Interviewer: What chemical problem does this site pose?

Designer: The target, a group 1 glycosyl transferase from Oscillochloris, presents strands whose backbones need hydrogen-bond partners, alongside nonpolar side chains interspersed with charged ones. A binder has to cover that surface without stranding polar groups away from water. All structures and binding outcomes here are computational estimates, and none has been measured.

Interviewer: The target sequence is: MTINGNSRLADRKIYQQEVFARLRMTGAEIDEVVISAADLPSQRAASTMLEVRINPRRYDVLLVDALACAAVAPWLDRWHAQRPLVVFYHALPRVTQAAQDAQDLTWDAPLLRADWFITLNMAERDGLVARGVPRERIMLAPAGSDSDSEQPSWDDTSDRVANALGAAIMARLVHAERKGGADAWNRPRSL

The starting design, a 64-residue minibinder, is: MRVVVILEDENGEHLREFAERAERVLDGEEEDPEIEELFEYFYESYGVTLDDLRARVRAYLARR

Predicted complex (target, then binder):
């Protein structure tokens, strides 16, 4: 692994810490559910307990690390039915589970039904677009840093993450208003 | 805005710590209103009984 590869692994943890701290400073209530589930057997075990840990009705939005995909996949339909879902999508298959699933192009297929996606770079965004995710549902939020003048500040990155979360919430509220008066299927009120 | 964030971290222990507390509540060794609210949510929404929850929690904790 090159020096750049190692810095990206460290940057993922730093990214999460810097963004969540800033979201909290703007008034967000963040409940972090951290699992040790790097391989498939570990994700299966965590999946059972993860379901018990989460009451979706207590939150406005769920934000899921794509690397936890096997742990969350069994519950996504139940959670997504109740609250908007945003996926924190990384192009770093260094984790054993992600490396295994990179050989299977459908490893993250359940996650593609999310309301919004957040990617760290254009390559990951373009990959999602190639798989049919609308580009307007993808927020590009590169890591902040003082190591390169071309990177955004951590404040800018955190704003982009907040905007993706907010957009997912707003999209679901608009959808719910349109369904509020509907019958069992697409019948208009004139019938 | 209230957010739950589900994160993967090879050294993360938060879910195991929760499972240990949940086991103590299920066994009557501890009272925790927030965990008890979760149990009520699962019963009301999915029909998951306390016996089912206990089995899930114990199976998870028995793994390593």
């Amino acid at each position: 692994m090159t020096i750049n590869g190692n810095s990206r692994l460290a940057d993922r943890k730093i990214y999460q810490q810097e963004v969540f701290a800033r979201l909290r400073m703007t008034g967000a209530e963040i409940d972090e559910v951290v699992i040790s589930a790097a391989d498939l057997p570990s994700q299966r075990a965590a999946s059972t307990m993860l379901e018990v840990r989460i009451n979706p009705r207590r939150y406005d939005v769920l934000l899921v690390d794509a690397l936890a995909c096997a742990a969350v996949a069994p519950w996504l339909d139940r959670w997504h039915a109740q609250r908007p879902l945003v996926v924190f999508y990384h192009a770093l298959p260094r984790v054993t589970q992600a490396a295994q699933d990179a050989q299977d192009l459908t490893w993250d297929a359940p996650l593609l039904r999310a309301d919004w996606f957040i990617t760290l770079n254009m390559a990951e965004r373009d990959g999602l677009v190639a798989r049919g995710v609308p580009r307007e549902r993808i927020m590009l939020a590169p890591a902040g840093s003082d190591s390169d003048s071309e990177q955004p500040s951590w404040d800018d990155t955190s704003d982009r993450v907040a905007n993706a979360l907010g957009a997912a919430i707003m999209a679901r509220l608009v959808h719910a208003e349109r369904k509020g008066g509907a019958d069992a299927w697409n019948r208009p009120r004139s019938l | 805005m209230r957010v739950v964030v589900i994160l993967e971290d090879e050294n993360g222990e938060h879910l195991r710590e929760f499972a240990e507390r949940a086991e103590r509540v299920l066994d009557g060794e501890e009272e925790d209103p927030e965990i008890e609210e979760l149990f009520e949510y699962f019963y009301e929404s999915y029909g998951v009984t306390l016996d089912d929850l206990r089995a899930r929690v114990r199976a998870y904790l028995a793994r390593r």

How do they fit together?

Designer: The binder's single strand pairs with a target strand on either side, and its three helices gather around the target's Ala45 to Arg57 stretch. Each mutant alters the working design, meaning the best binder so far.

Interviewer: What does I6T do?

Designer: It is expected to reduce affinity. In the binder's strand, Ile6 nestles among the target's Leu50, Ile54, Val72 and Trp79. Threonine keeps the backbone hydrogen bonds but reaches only Val72 of that group. It is probably too small and polar for this hydrophobic pocket, so Ile6 stays.

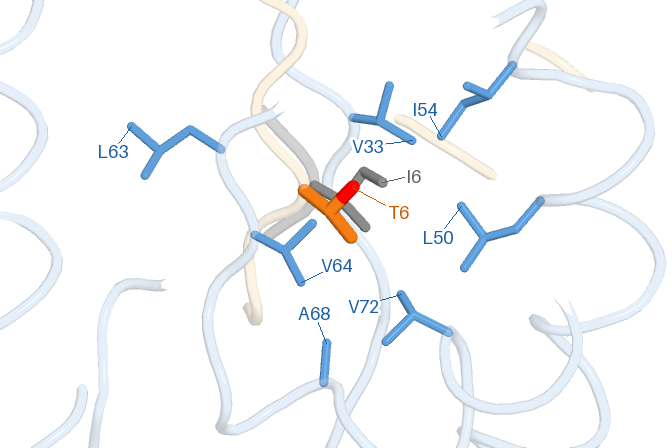
I6T near target Leu50, Ile54 and Val72, with the old side chain gray, the new one orange and target residues blue. Each close-up shows one of several predicted models, with close polar atoms joined by dashes; a bond that most other predictions lack is treated as absent in the text.

Interviewer: And L38Y, in the second helix?

Designer: Predicted affinity is higher. Leucine lies against the target's Arg53 and Asn55, whereas tyrosine touches Ile54 and Asn55 and hydrogen bonds to the Ile54 backbone. That added polar anchor may explain the gain. This mutant becomes the working design.

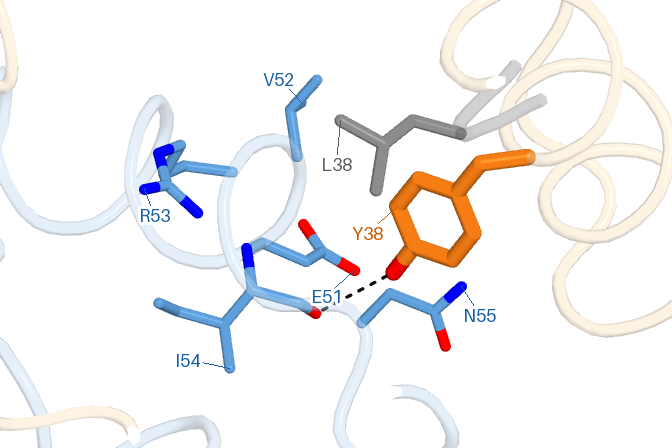
L38Y beside target Arg53, Ile54 and Asn55.

Interviewer: What about L7Y/Y38L?

Designer: The pair is expected to enhance affinity, and both are carried forward. In the strand, Tyr7 keeps leucine's contacts with target Gln16, Phe20 and Val34, reaches Asp65 and hydrogen bonds to Glu32. Binder Leu38 resumes its original contacts. Only Tyr7 now differs from the start, so it accounts for the gain over that design, plausibly because a ring tipped with a hydroxyl suits these partly polar surroundings. Whether the reversion itself helps is unresolved.

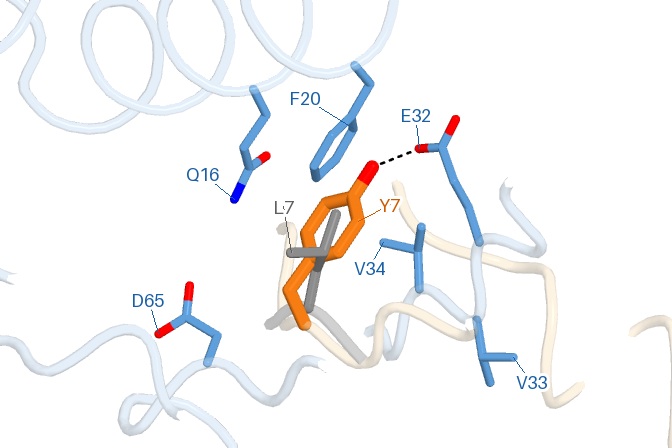
L7Y among target Gln16, Phe20, Glu32, Val34 and Asp65.

Interviewer: How does R2M/Y7W compare?

Designer: Predicted affinity is essentially unchanged. Met2 loses arginine's salt bridge to target Asp60, and Trp7 loses the hydrogen bond to target Glu32. Much of the packing and strand pairing survives, which may be enough to compensate. The working design keeps Arg2 and Tyr7.

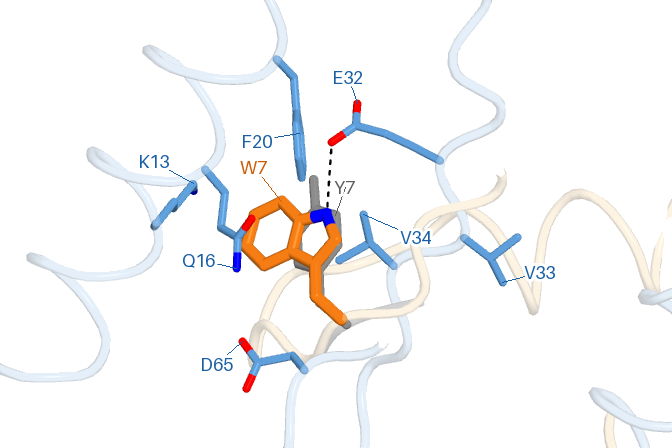
Y7W among target Gln16, Phe20, Val34 and Asp65.

Interviewer: What happens with E34Q/Y60F?

Designer: Predicted affinity is much lower. Tyr60, in the third helix, rests on target Ala45, Ala46 and Met49, but Phe60 meets a different patch, Asp101 and Leu105. In the second helix, Glu34 grazes target Arg58, while Gln34 contacts Arg44. The helices appear to sit differently, though neither substitution can be blamed alone.

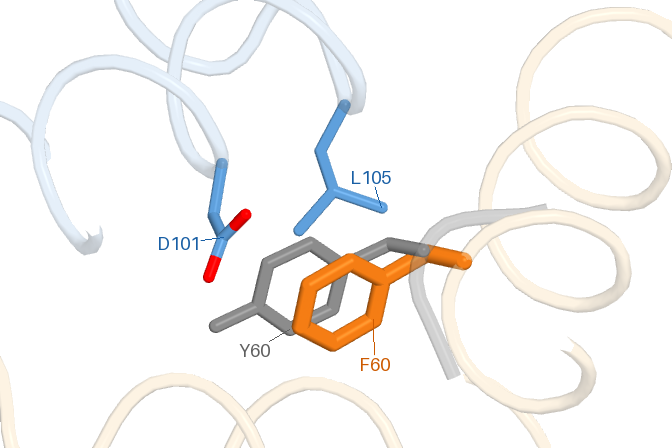
Y60F near target Asp101 and Leu105, with the old binder overlaid on the new pose.

Interviewer: And H14L, in the first helix?

Designer: It is expected to reduce affinity sharply. His14 hydrogen bonds to the backbone of target Glu32 and Val34, which a leucine side chain cannot do. The binder shifts, leaving Leu14 against target Ala37, Ser42 and Gln43. I infer that those bonds help position the helix.

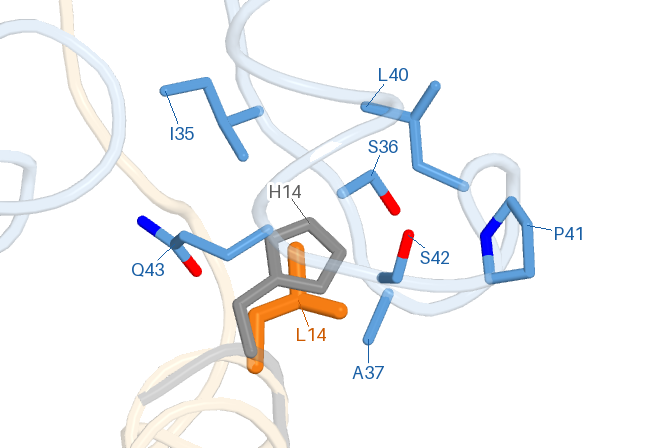
H14L near target Ala37, Ser42 and Gln43, with the old binder overlaid on the new pose.

Interviewer: What comes of V3R/E10D?

Designer: A large drop in predicted affinity. Arg3 keeps valine's strand pairing and contact with target Val61, but also brings a charged side chain against nonpolar Ala28 and Leu165, which could be costly. In the binder's loop, Asp10 touches target Leu9 and loses Glu10's backbone hydrogen bond to target Ser36. Either change could contribute.

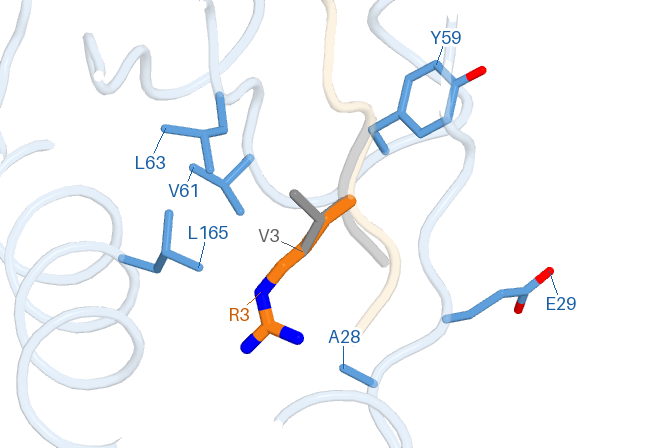
V3R beside target Ala28, Val61 and Leu165.

Interviewer: How about R56Q/V57A, in the third helix?

Designer: Together they are expected to reduce affinity greatly. Arg56 forms a salt bridge with target Glu51, and Val57 covers target Met49. Both interactions disappear as the binder moves, with Gln56 meeting target Thr106 and Trp107 and Ala57 making little contact. The original pair probably helps seat this helix.

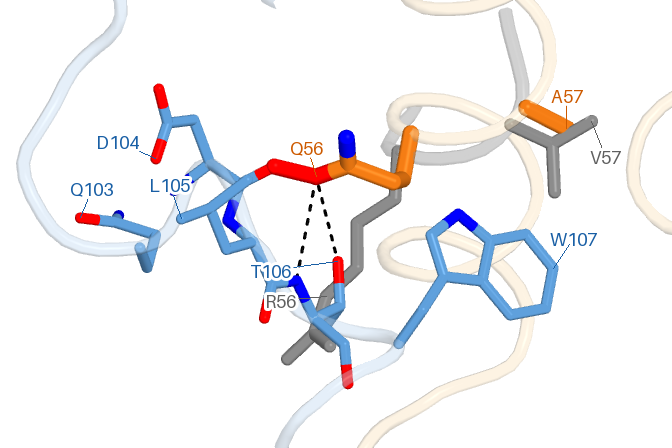
R56Q/V57A near target Thr106 and Trp107, with the old binder overlaid on the new pose.

Interviewer: What does F18S do?

Designer: Predicted affinity is far lower. From the first helix, Phe18 spreads over target Met49, Val52 and Arg53. Serine offers only a hydrogen bond to Arg53, and that bond from a small, neutral side chain seems too little compensation for the ring.

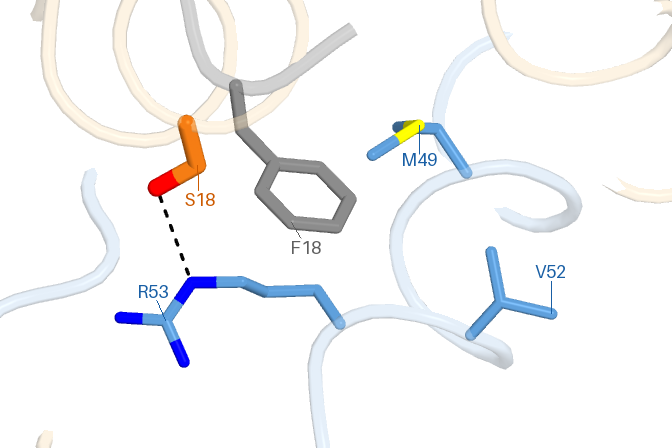
F18S beside target Met49, Val52 and Arg53.

Interviewer: And E40K/Y41R, in the second helix?

Designer: This mutant has lower predicted affinity. Position 40 makes no lasting target contact with either side chain. Tyr41 lies against target Asn55 and Pro56, while Arg41 loses Pro56 and approaches target Arg57. Repulsion is a plausible cause, since both substitutions make the helix more positive.

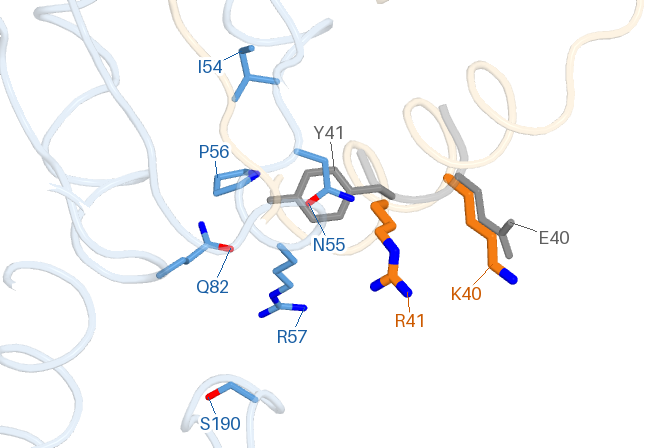
E40K/Y41R with target Asn55, Pro56 and Arg57.

Interviewer: What about D9S/G12A?

Designer: It is expected to reduce affinity. Ser9, ending the strand, keeps aspartate's backbone pairing with target Ile35. In the loop, Ala12 touches target Val34, but the backbone bonds from binder positions 10 and 12 to target Ser36 vanish. The loop may need glycine's flexibility, although the pair doesn't isolate that.

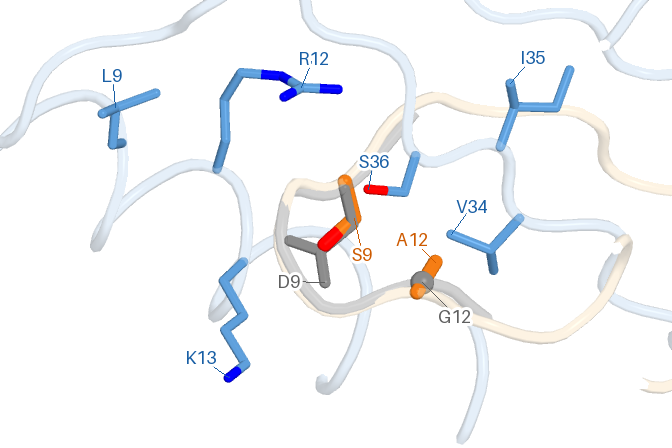
D9S/G12A near target Val34, Ile35 and Ser36.

Interviewer: How does V5S/H14T fare?

Designer: Predicted affinity is higher, and both enter the working design. Ser5 retains the strand pairing and contact with target Phe20, giving up Ile30 and Leu63. Thr14, like histidine, hydrogen bonds to the backbone of target Glu32 and Val34. Those contacts don't explain an improvement, but binder Glu8 also gains a hydrogen bond to target Gln43 and contact with Leu67, which might.

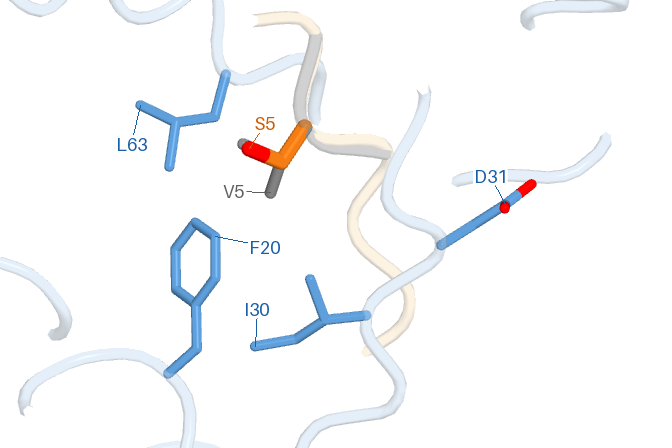
V5S among target Phe20, Ile30, Asp31 and Leu63.

Interviewer: And F18D/V48L?

Designer: This pair is expected to enhance affinity, so both are kept. Asp18 gives up the ring's contact with target Met49 but stays against Arg53 and forms a salt bridge with it. Charge may supply the compensation that serine lacks. In a binder loop, Leu48 just brushes target Glu51 and Val52, where valine has no consistent contact, so it could share the credit.

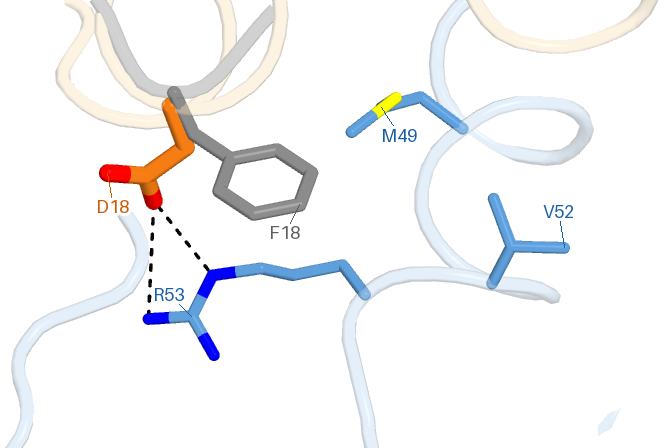
F18D beside target Met49, Val52 and Arg53.

Interviewer: What does A19S do in the first helix?

Designer: Predicted affinity falls steeply. Alanine and serine both touch target Met49, so the local contacts don't account for it. A hydroxyl may be unwelcome against that nonpolar side chain, and farther away binder Glu8 and Asp9 lose hydrogen bonds to target Gln43 and Ala37, respectively.

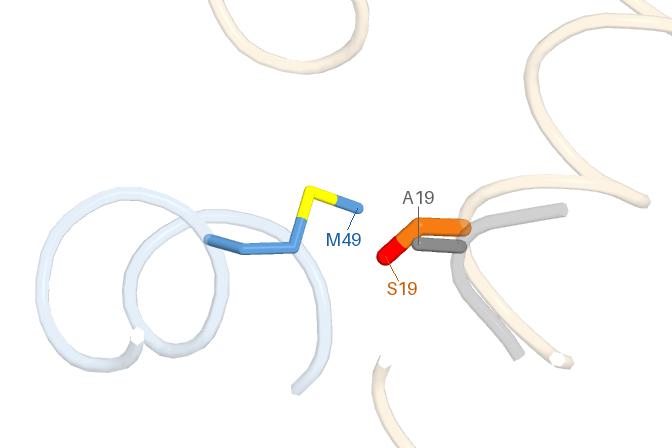
A19S beside target Met49.

Interviewer: How about I6A/E13P?

Designer: It is expected to reduce affinity substantially. Ala6 keeps its strand pairing but loses isoleucine's packing with target Ile54, Val64, Val72 and Trp79. In the loop, Pro13 loses glutamate's contact with target Ile35 and its hydrogen bond to the Ser36 backbone. An underfilled pocket agrees with I6T, though proline may add its own cost.

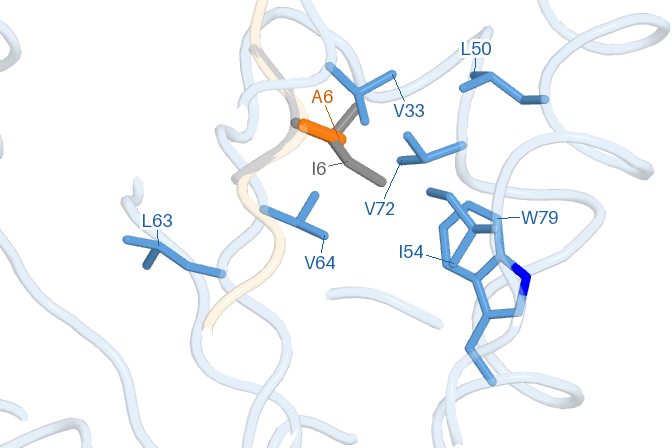
I6A among target Ile54, Val64, Val72 and Trp79.

Interviewer: What happens with D9L/L15Q?

Designer: Predicted affinity is much lower. Leu15, in the first helix, fits among target Ile35, Ala46, Met49, Leu50 and Arg53. The binder repositions, and Gln15 leaves that cluster. Leu9 still touches target Lys13 but cannot form aspartate's salt bridge. Each substitution seems mismatched to its original surroundings, and their effects can't be separated.

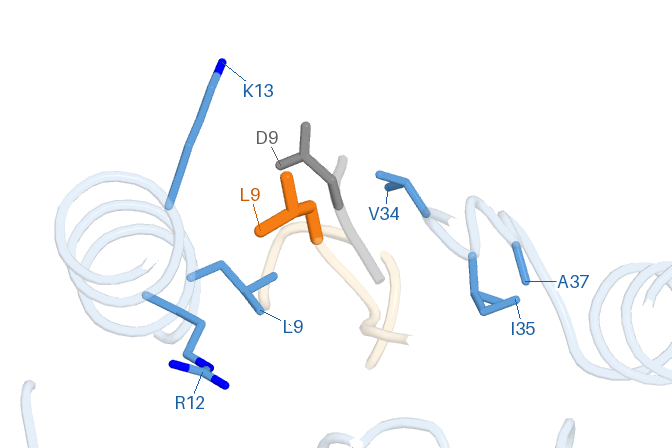
D9L near target Arg12, Lys13 and Val34.

Interviewer: And L15N/R56L?

Designer: It is expected to reduce affinity severely. No reliable bound arrangement emerges, so the new contacts are unknown. Asparagine would put a polar group in Leu15's largely hydrophobic pocket, and leucine cannot replace Arg56's salt bridge to target Glu51. Either loss might matter.

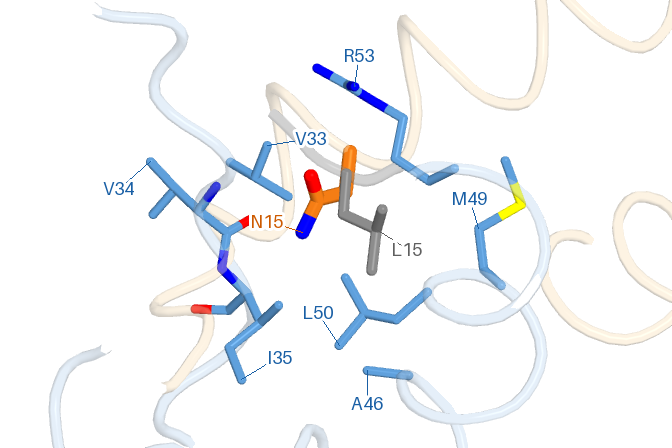
L15N overlaid on the earlier design's pose, near target Ile35, Ala46, Met49 and Leu50.

Interviewer: Which design is best overall?

Designer: The one carrying V5S/L7Y/H14T/F18D/V48L. Its interface is modelled with confidence, and its predicted affinity is far higher than the starting design's.

Its sequence is: MRVVSIYEDENGETLREDAERAERVLDGEEEDPEIEELFEYFYESYGLTLDDLRARVRAYLARR

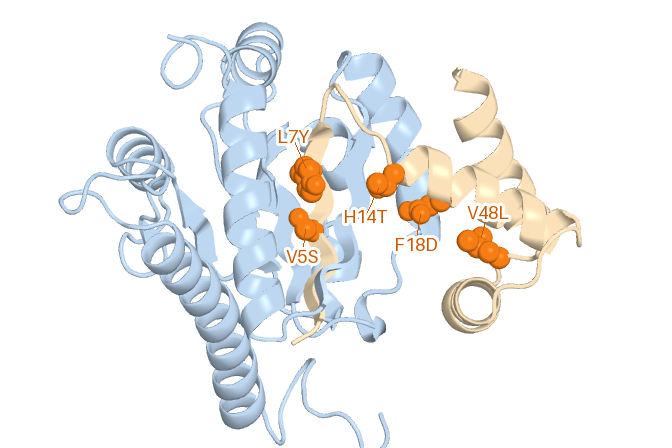
The whole final complex, with the target pale blue, the binder pale orange and side chains that differ from the start as orange spheres.

Interviewer: So what does this target want from a binder?

Designer: The predictions favor a binder strand paired along both edges, with a bulky hydrophobic residue like Ile6 filling the pocket by target Val72 and Trp79, and an aromatic residue at binder position 7. In the first helix, they favor a side chain at 14 that hydrogen bonds to the target backbone, nonpolar Leu15 and Ala19 against target Met49, and either a ring or a negative charge at 18, facing target Arg53.

They also favor keeping the salt bridges from binder Asp9 and Arg56 to target Lys13 and Glu51, and binder Val57 and Tyr60 over target Met49, though that evidence comes from paired substitutions. They disfavor shrinking the hydrophobic anchors or making them polar and, more tentatively, stiffening the loop after the strand or placing positive charge at binder positions 3 and 41.